# Minibinder against a Pseudomonadota SLT-domain transglycosylase: what each mutation did at the interface

The target is a transglycosylase SLT domain-containing protein from Pseudomonadota.

Target sequence: MKASPFAALALLALIAGCANNSQPPNVENACAIFDERPHWERAIIRSERKWGAPANVQMAIIWKESSFRPKVRPRKTYFLGIIPTGHISSAYGFSQALDGTWDWYMKETGNSGADRDDFVDSADFVGWYMHKSQDIGIGMHDAYNQYLAYHEGHAGWRRGTWKNKAWLTRVASEVHRKAAEYKRHIDACT

Starting binder, 65 residues: QDPPPPRTYAELKALLRRIVEMDLDTPEEEARFNRFMNLAVEAAIRLEEEDPTRDVFALLYEEED

Every structure and binding outcome below was computed by a structure prediction model; nothing here was measured.

## 1. E42->H, E48->T, F57->Y, L59->I

E42, on the binder's helix 2, formed a salt bridge with the target's R170. E48, further along that helix, had no lasting contact. On helix 3, F57 only grazed the target's K64, while L59 made a hydrogen bond to R75 through its backbone.

Predicted binding to the target moved sharply downward with these four mutations, so the starting design stayed the running best. The model didn't settle on a placement for this variant, so its new contacts can't be read. One plausible contributor is E42->H, which swaps a full negative charge facing an arginine for a mostly neutral ring.

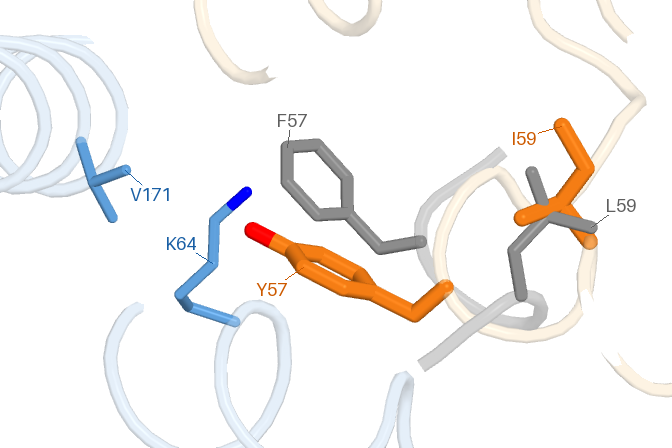
Variant 1: F57->Y and L59->I laid onto the earlier design's pose, with old side chains gray, new ones orange and the target's K64 and V171 blue. Throughout, dashed lines are the polar contacts of just the one model drawn; the text counts only contacts that most of the models share.

## 2. L16->A, R17->D, D23->V, E42->D

L16 and R17 sit on helix 1 and D23 in the loop after it; none had a steady partner on the target. E42 again faced the target's R170.

Within the binder, this set of changes was predicted to increase affinity for the target, and the variant became the running best. D17 now formed a salt bridge with the target's R75, and D42 kept the one with R170. V20 also gained contact with R75, though V41 lost R170 and Y61 lost a backbone hydrogen bond to R75. Putting an acid where an arginine had been, next to a basic target residue, probably helped, but the four mutations weren't separated.

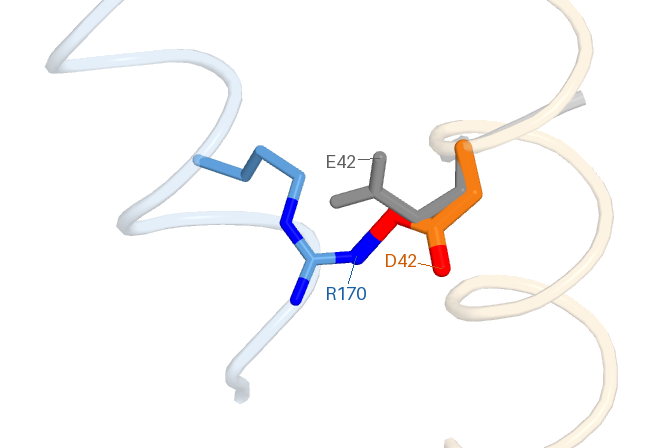
Variant 2: E42->D beside the target's R170.

## 3. V20->L, D65->Q

V20, on helix 1, rested against the target's R75 and T77. D65, the binder's last residue, touched nothing steadily.

These two mutations were predicted to make binding weaker, and the running best was unchanged. L20 held on to R75 but exchanged T77 for K76. The slightly larger side chain may fit less well here, though the loss of D65's negative charge can't be ruled out as a factor.

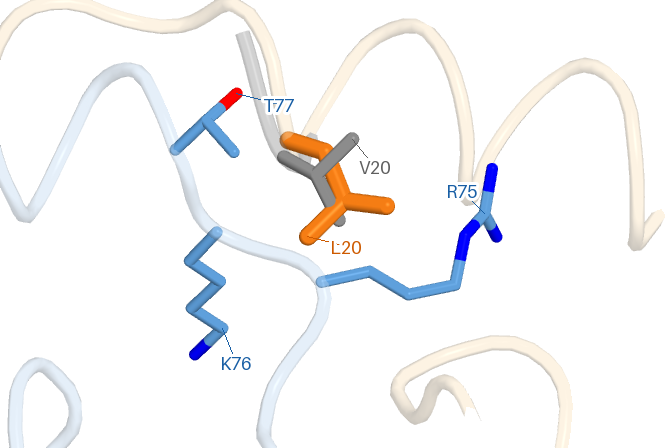
Variant 3: V20->L with the target's R75, K76 and T77.

## 4. Y9->W, L39->V

Y9 is on helix 1 and L39 on helix 2. Neither had a steady contact with the target.

The variant's predicted affinity for the target increased, and both mutations were carried forward. W9 and V39 still touched nothing on the target. The pose shifted, however, and the unmutated F57 now packed against the target's S66, R69 and V72. The effect may therefore be indirect, but the contacts don't show how either mutation caused it.

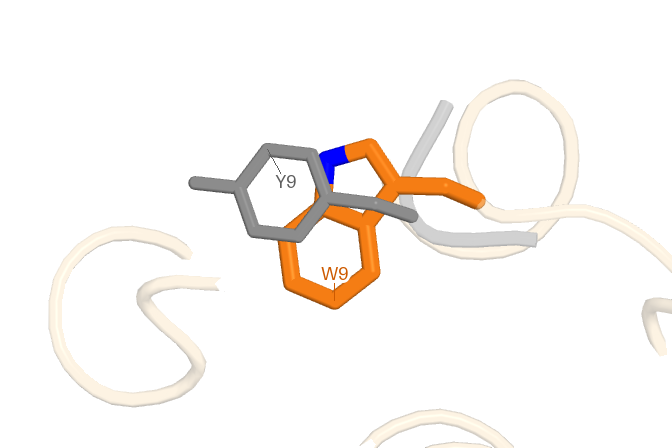
Variant 4: Y9->W, with no target residue close enough to be drawn.

## 5. M22->E, M37->Y, N38->W, E62->W

M22, in a loop, had no steady contact. On helix 2, M37 packed against the target's W167, and N38 both packed there and used its side chain to hydrogen-bond to W167's backbone. E62, on the binder's strand, paired backbone to backbone with R73 and lay against R75.

There is reason to expect that this combination makes binding to the target much weaker, so the running best stayed put. No reliable pose came out. N38->W may be part of the problem, since it replaces a small amide with a bulky ring that can't make the same polar contact.

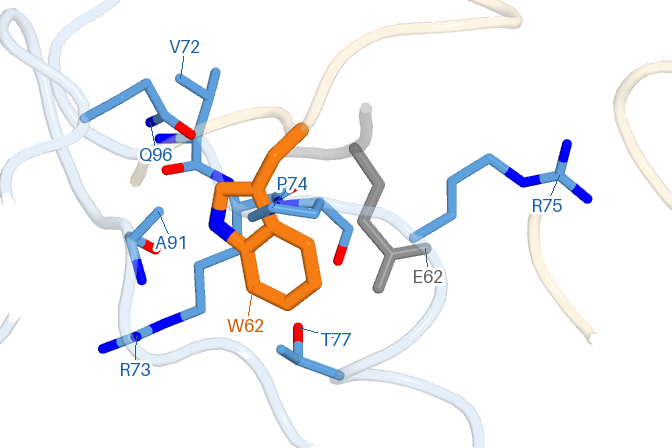
Variant 5: E62->W laid onto the earlier design's pose, with the target's V72, R73, P74, R75, T77, A91 and Q96.

## 6. W9->R, A16->L, V23->D, D55->N

W9 and V23 had no steady contacts, and A16 only brushed the target's R75. D55, in the loop before helix 3, formed a salt bridge with the target's R69.

Computed binding to the target went steeply downward, and none of the four was kept. N55 hydrogen-bonded to S67 instead of pairing with R69. F57 lost S66 and R69, and V20 traded R75 for F79, while Y61 picked up V72 and the backbone of E65. Asparagine has no charge to offer R69, a likely cost, although A16->L and V23->D also undid two earlier mutations.

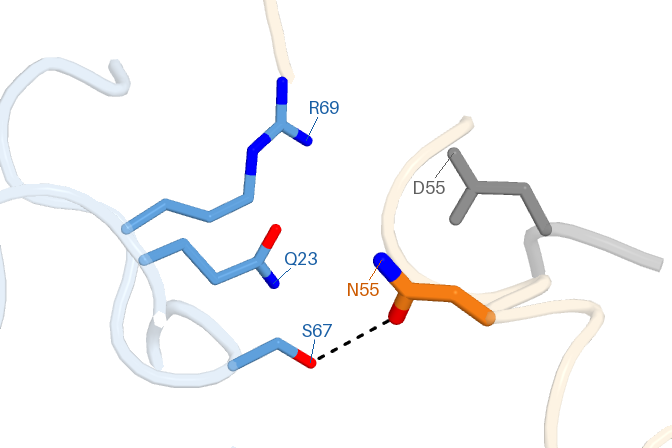
Variant 6: D55->N with the target's Q23, S67 and R69.

## 7. D25->Y, F57->L

D25, in a loop, touched nothing steadily. F57, on helix 3, packed against the target's S66, S67, R69 and V72.

Within the binder, this pair was predicted to decrease affinity for the target, so the running best remained. L57 kept only S66, Y25 just grazed P84, and Y61 gained R73. Leucine is smaller than phenylalanine and may have covered less of the target in this pose, but D25->Y could equally be responsible.

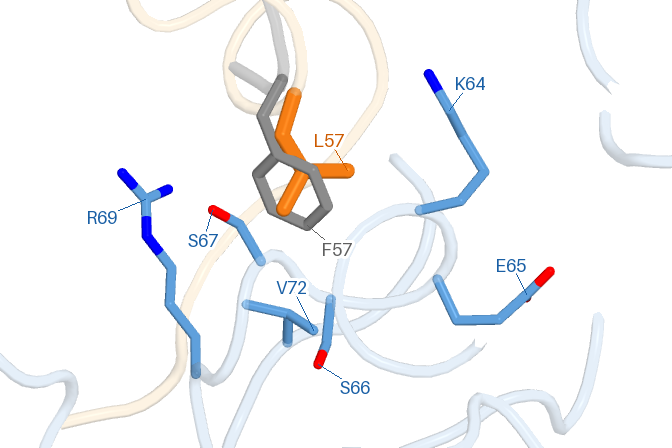
Variant 7: F57->L with the target's K64, E65, S66, S67, R69 and V72.

## 8. D55->Y, F57->H, Y61->E

D55 still paired with the target's R69, and F57 packed over S66, S67, R69 and V72. Y61, on the strand, lay against P74 and Q96.

This trio was predicted to make binding far weaker, and it was dropped. The model gave no dependable placement. The likely trouble is that D55->Y removes the charge facing R69, while F57->H and Y61->E put more polar groups where aromatic ones had been packing.

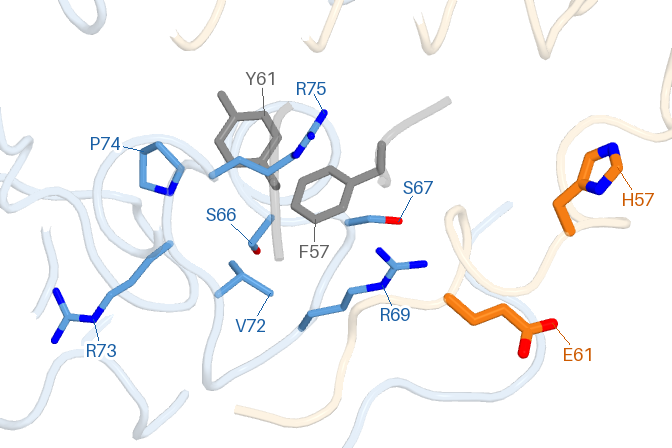
Variant 8: F57->H and Y61->E laid onto the earlier design's pose, with the target's S66, S67, R69, V72, R73, P74 and R75.

## 9. E48->K, F57->L, E62->Y

E48 had no steady partner. F57 covered the target's S66, S67, R69 and V72, and E62 paired with R73's backbone and packed on R75.

The variant's predicted affinity for the target decreased, leaving the running best as it was. K48 found a salt bridge with the target's E28, and L57 kept S66 and S67. But the pose shifted: Y62 had only glancing contacts, L60 lost its backbone bond with R75, and E64 lost its salt bridge with R73. One new charge pair probably couldn't repay that loss along the strand.

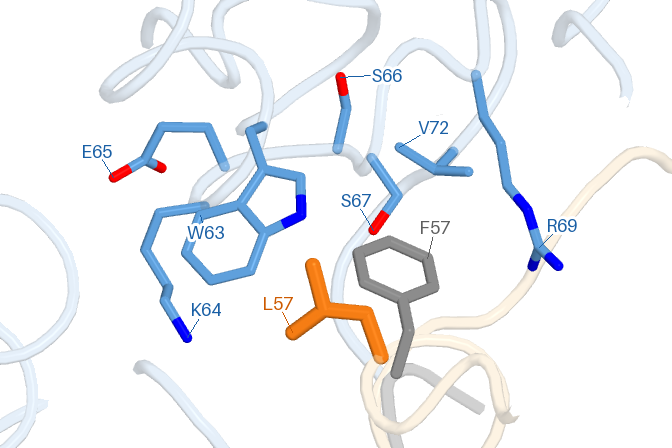
Variant 9: F57->L with the target's W63, K64, E65, S66, S67, R69 and V72.

## 10. M22->N, E30->W, L60->G, Y61->W

M22 touched nothing steadily, and E30, on helix 2, only skimmed the target's K165. L60, at the end of helix 3, paired backbone to backbone with R75, and Y61 packed on P74 and Q96.

There is reason to expect that this set makes binding to the target much weaker, and it wasn't adopted. Locally the strand looked sound: G60 kept its backbone bond, and W61 packed on R73 and P74 and hydrogen-bonded to Q96. The contacts don't explain the drop. Glycine's tendency to loosen a helix is one possibility.

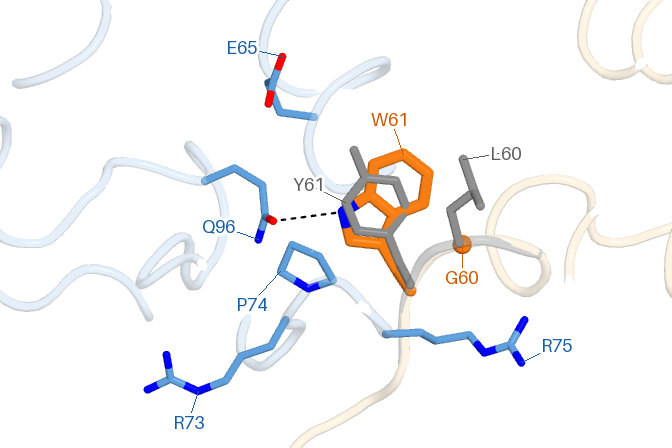
Variant 10: Y61->W and L60->G with the target's E65, R73, P74, R75 and Q96.

## 11. F57->H, L60->K, E62->A, E63->D

F57 and L60 had the contacts already described, as did E62. E63, next along the strand, packed on the target's R69 and V72 and formed a salt bridge with R69.

Predicted binding took a large step downward, so the running best held. H57 moved to W63, K64 and S67, and K60's side chain reached the backbone of K64 and E65. A62 barely met R75, D63 met nothing steadily, and E64 lost its contacts with K71 and R73. The shifted strand no longer set its acids against the target's basic residues, which probably mattered.

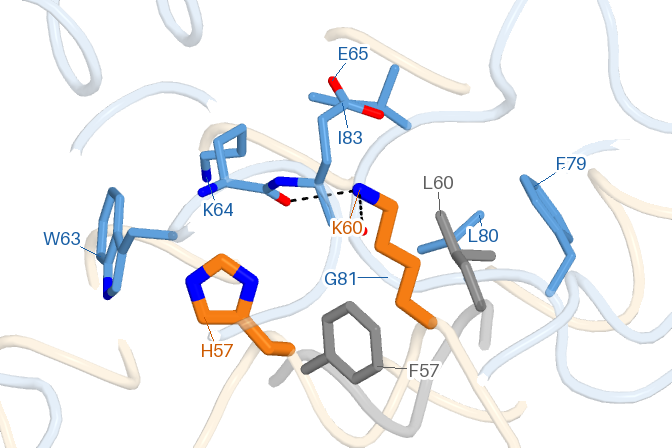
Variant 11: F57->H and L60->K with the target's W63, K64, E65, F79, L80, G81 and I83.

## 12. E21->R, M37->L, E63->Q

E21, on helix 1, had no steady contact. M37 packed on the target's W167, and E63 paired with R69.

Within the binder, these changes were predicted to decrease affinity for the target by a wide margin, and none was retained. No trustworthy pose emerged. Glutamine is close to glutamate in size but uncharged, so losing the attraction to R69 is a reasonable suspect.

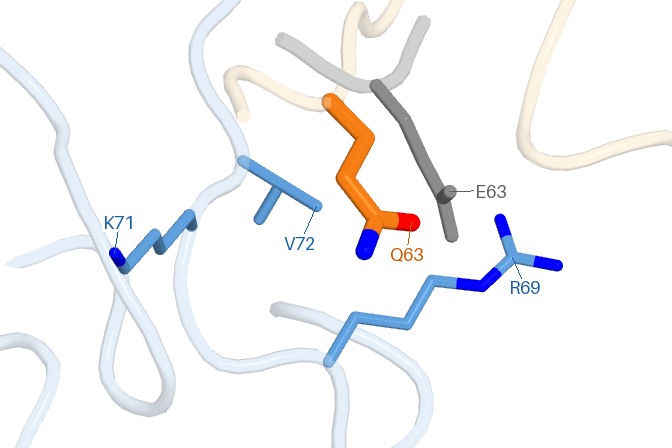
Variant 12: E63->Q with the target's R69, K71 and V72.

## 13. D2->T, E48->Q, F57->L

D2, near the start of the chain, and E48 had no steady contacts. F57 packed on the target's S66, S67, R69 and V72.

These mutations were predicted to make binding stronger, and all three joined the running best. L57 kept S66, R69 and V72, giving up only S67, and Y61 gained R73. A greasy leucine seems able to do most of phenylalanine's work here. F57->L had also appeared in two weaker variants, so its partners clearly matter, and the contacts don't show what D2->T or E48->Q contributed.

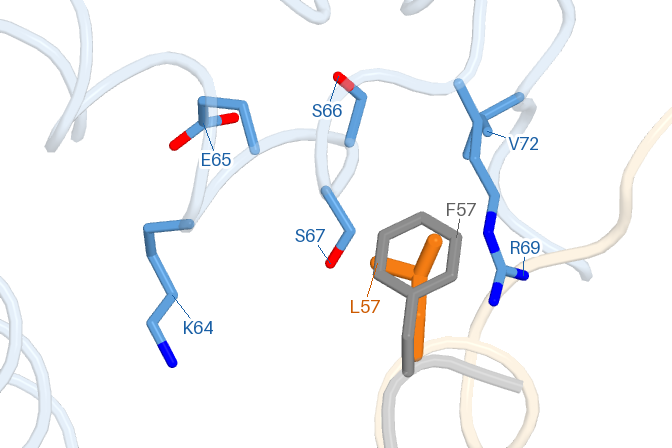
Variant 13: F57->L with the target's K64, E65, S66, S67, R69 and V72.

## 14. I19->M, E62->Q, E64->R

I19, on helix 1, touched nothing steadily. E62 paired with R73 and packed on R75. E64, just past the strand, paired with K71's backbone and formed a salt bridge with R73.

The variant's affinity for the target was predicted to fall greatly, and the running best was kept. The pose was too uncertain to read. E64->R sets a positive charge among basic target residues, so repulsion is a likely contributor.

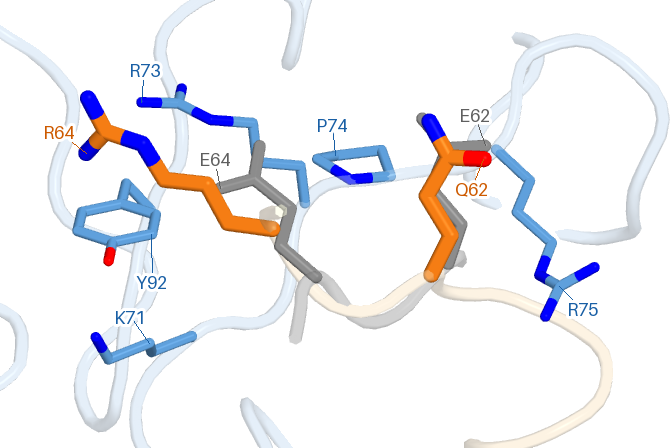
Variant 14: E64->R and E62->Q with the target's K71, R73, P74, R75 and Y92.

## 15. N34->S, M37->Y, E62->Y

N34, on helix 2, hydrogen-bonded to the target's W167, and M37 packed on the same residue. E62 held its place beside R73 and R75.

Computed binding to the target again went far downward, and nothing was carried forward. Without a reliable pose, the new contacts are unknown. Two of the mutations alter the surface that meets W167, and E62->Y removes a negative charge near R75; either could have contributed.

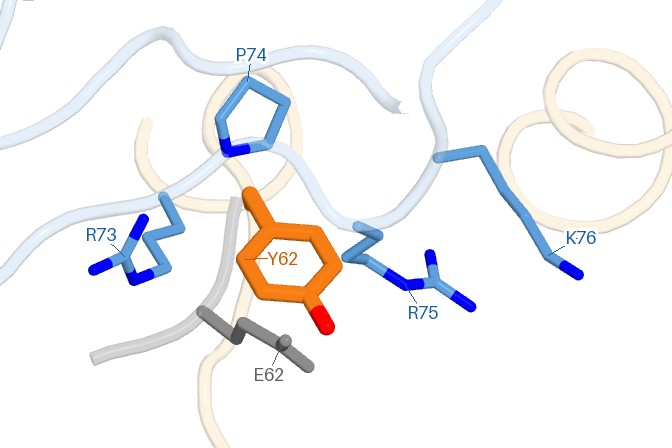
Variant 15: E62->Y laid onto the earlier design's pose, with the target's R73, P74, R75 and K76.

## 16. V23->D, D42->E, D55->E, L57->N

V23 had no steady contact. D42 paired with the target's R170 and D55 with R69, while L57 packed on S66, R69 and V72.

There is reason to expect that this set makes binding to the target much weaker, so the running best stood. E42 and E55 both kept their salt bridges, and E55 added a hydrogen bond to the target's Q23. N57 hydrogen-bonded around W63, K64 and S67 but lost the packing on S66, R69 and V72. That exchange of greasy contact for polar contact may be the main cost, though V23->D was present too.

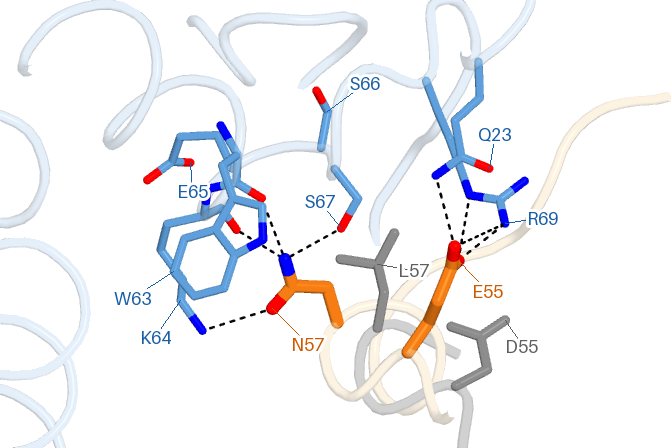
Variant 16: L57->N and D55->E with the target's Q23, W63, K64, E65, S66, S67 and R69.

## The final design

The overall best was variant 13, predicted to bind far better than the starting design, with a confidently modelled interface.

Final binder: QTPPPPRTWAELKALADRIVEMVLDTPEEEARFNRFMNVAVDAAIRLQEEDPTRDVLALLYEEED

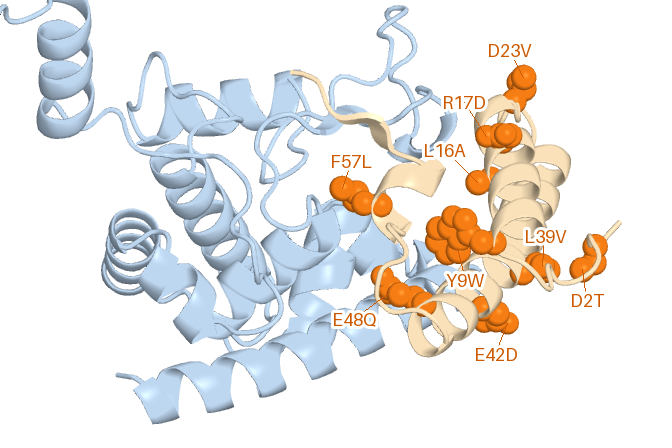
The whole final complex, with the target pale blue, the binder pale orange and the side chains that differ from the start shown as orange spheres.

## What this target wants from a binder

The predictions favor two contact areas. The first is helix 2 against the target's W167 and R170. N34 and N38 supply polar contacts to W167, M37 packs on it, and an acid at 42 pairs with R170. Every variant that changed 34, 37 or 38 fell far behind, always in company with other mutations. Aspartate and glutamate at 42 both kept the salt bridge.

The second is the stretch from D55 to E64, facing a basic strip of the target that includes R69, K71, R73 and R75. Acids suit 55, 62, 63 and 64, and no replacement tried at those positions appeared in an improved variant. Even D55->E, which kept its charge, came in a losing set. At 57 a greasy side chain is favored: leucine worked in the right company, while histidine and asparagine appeared only in much weaker variants. Y61 is best left as an aromatic, though tryptophan there came in a losing set. On helix 1, an acid at 17 can reach R75, and valine at 20 looks safer than leucine.

What to avoid is positive charge facing the basic strip, bulky replacements around W167, and judging a mutation by its new contacts alone, since several variants gained contacts and were still predicted to bind worse.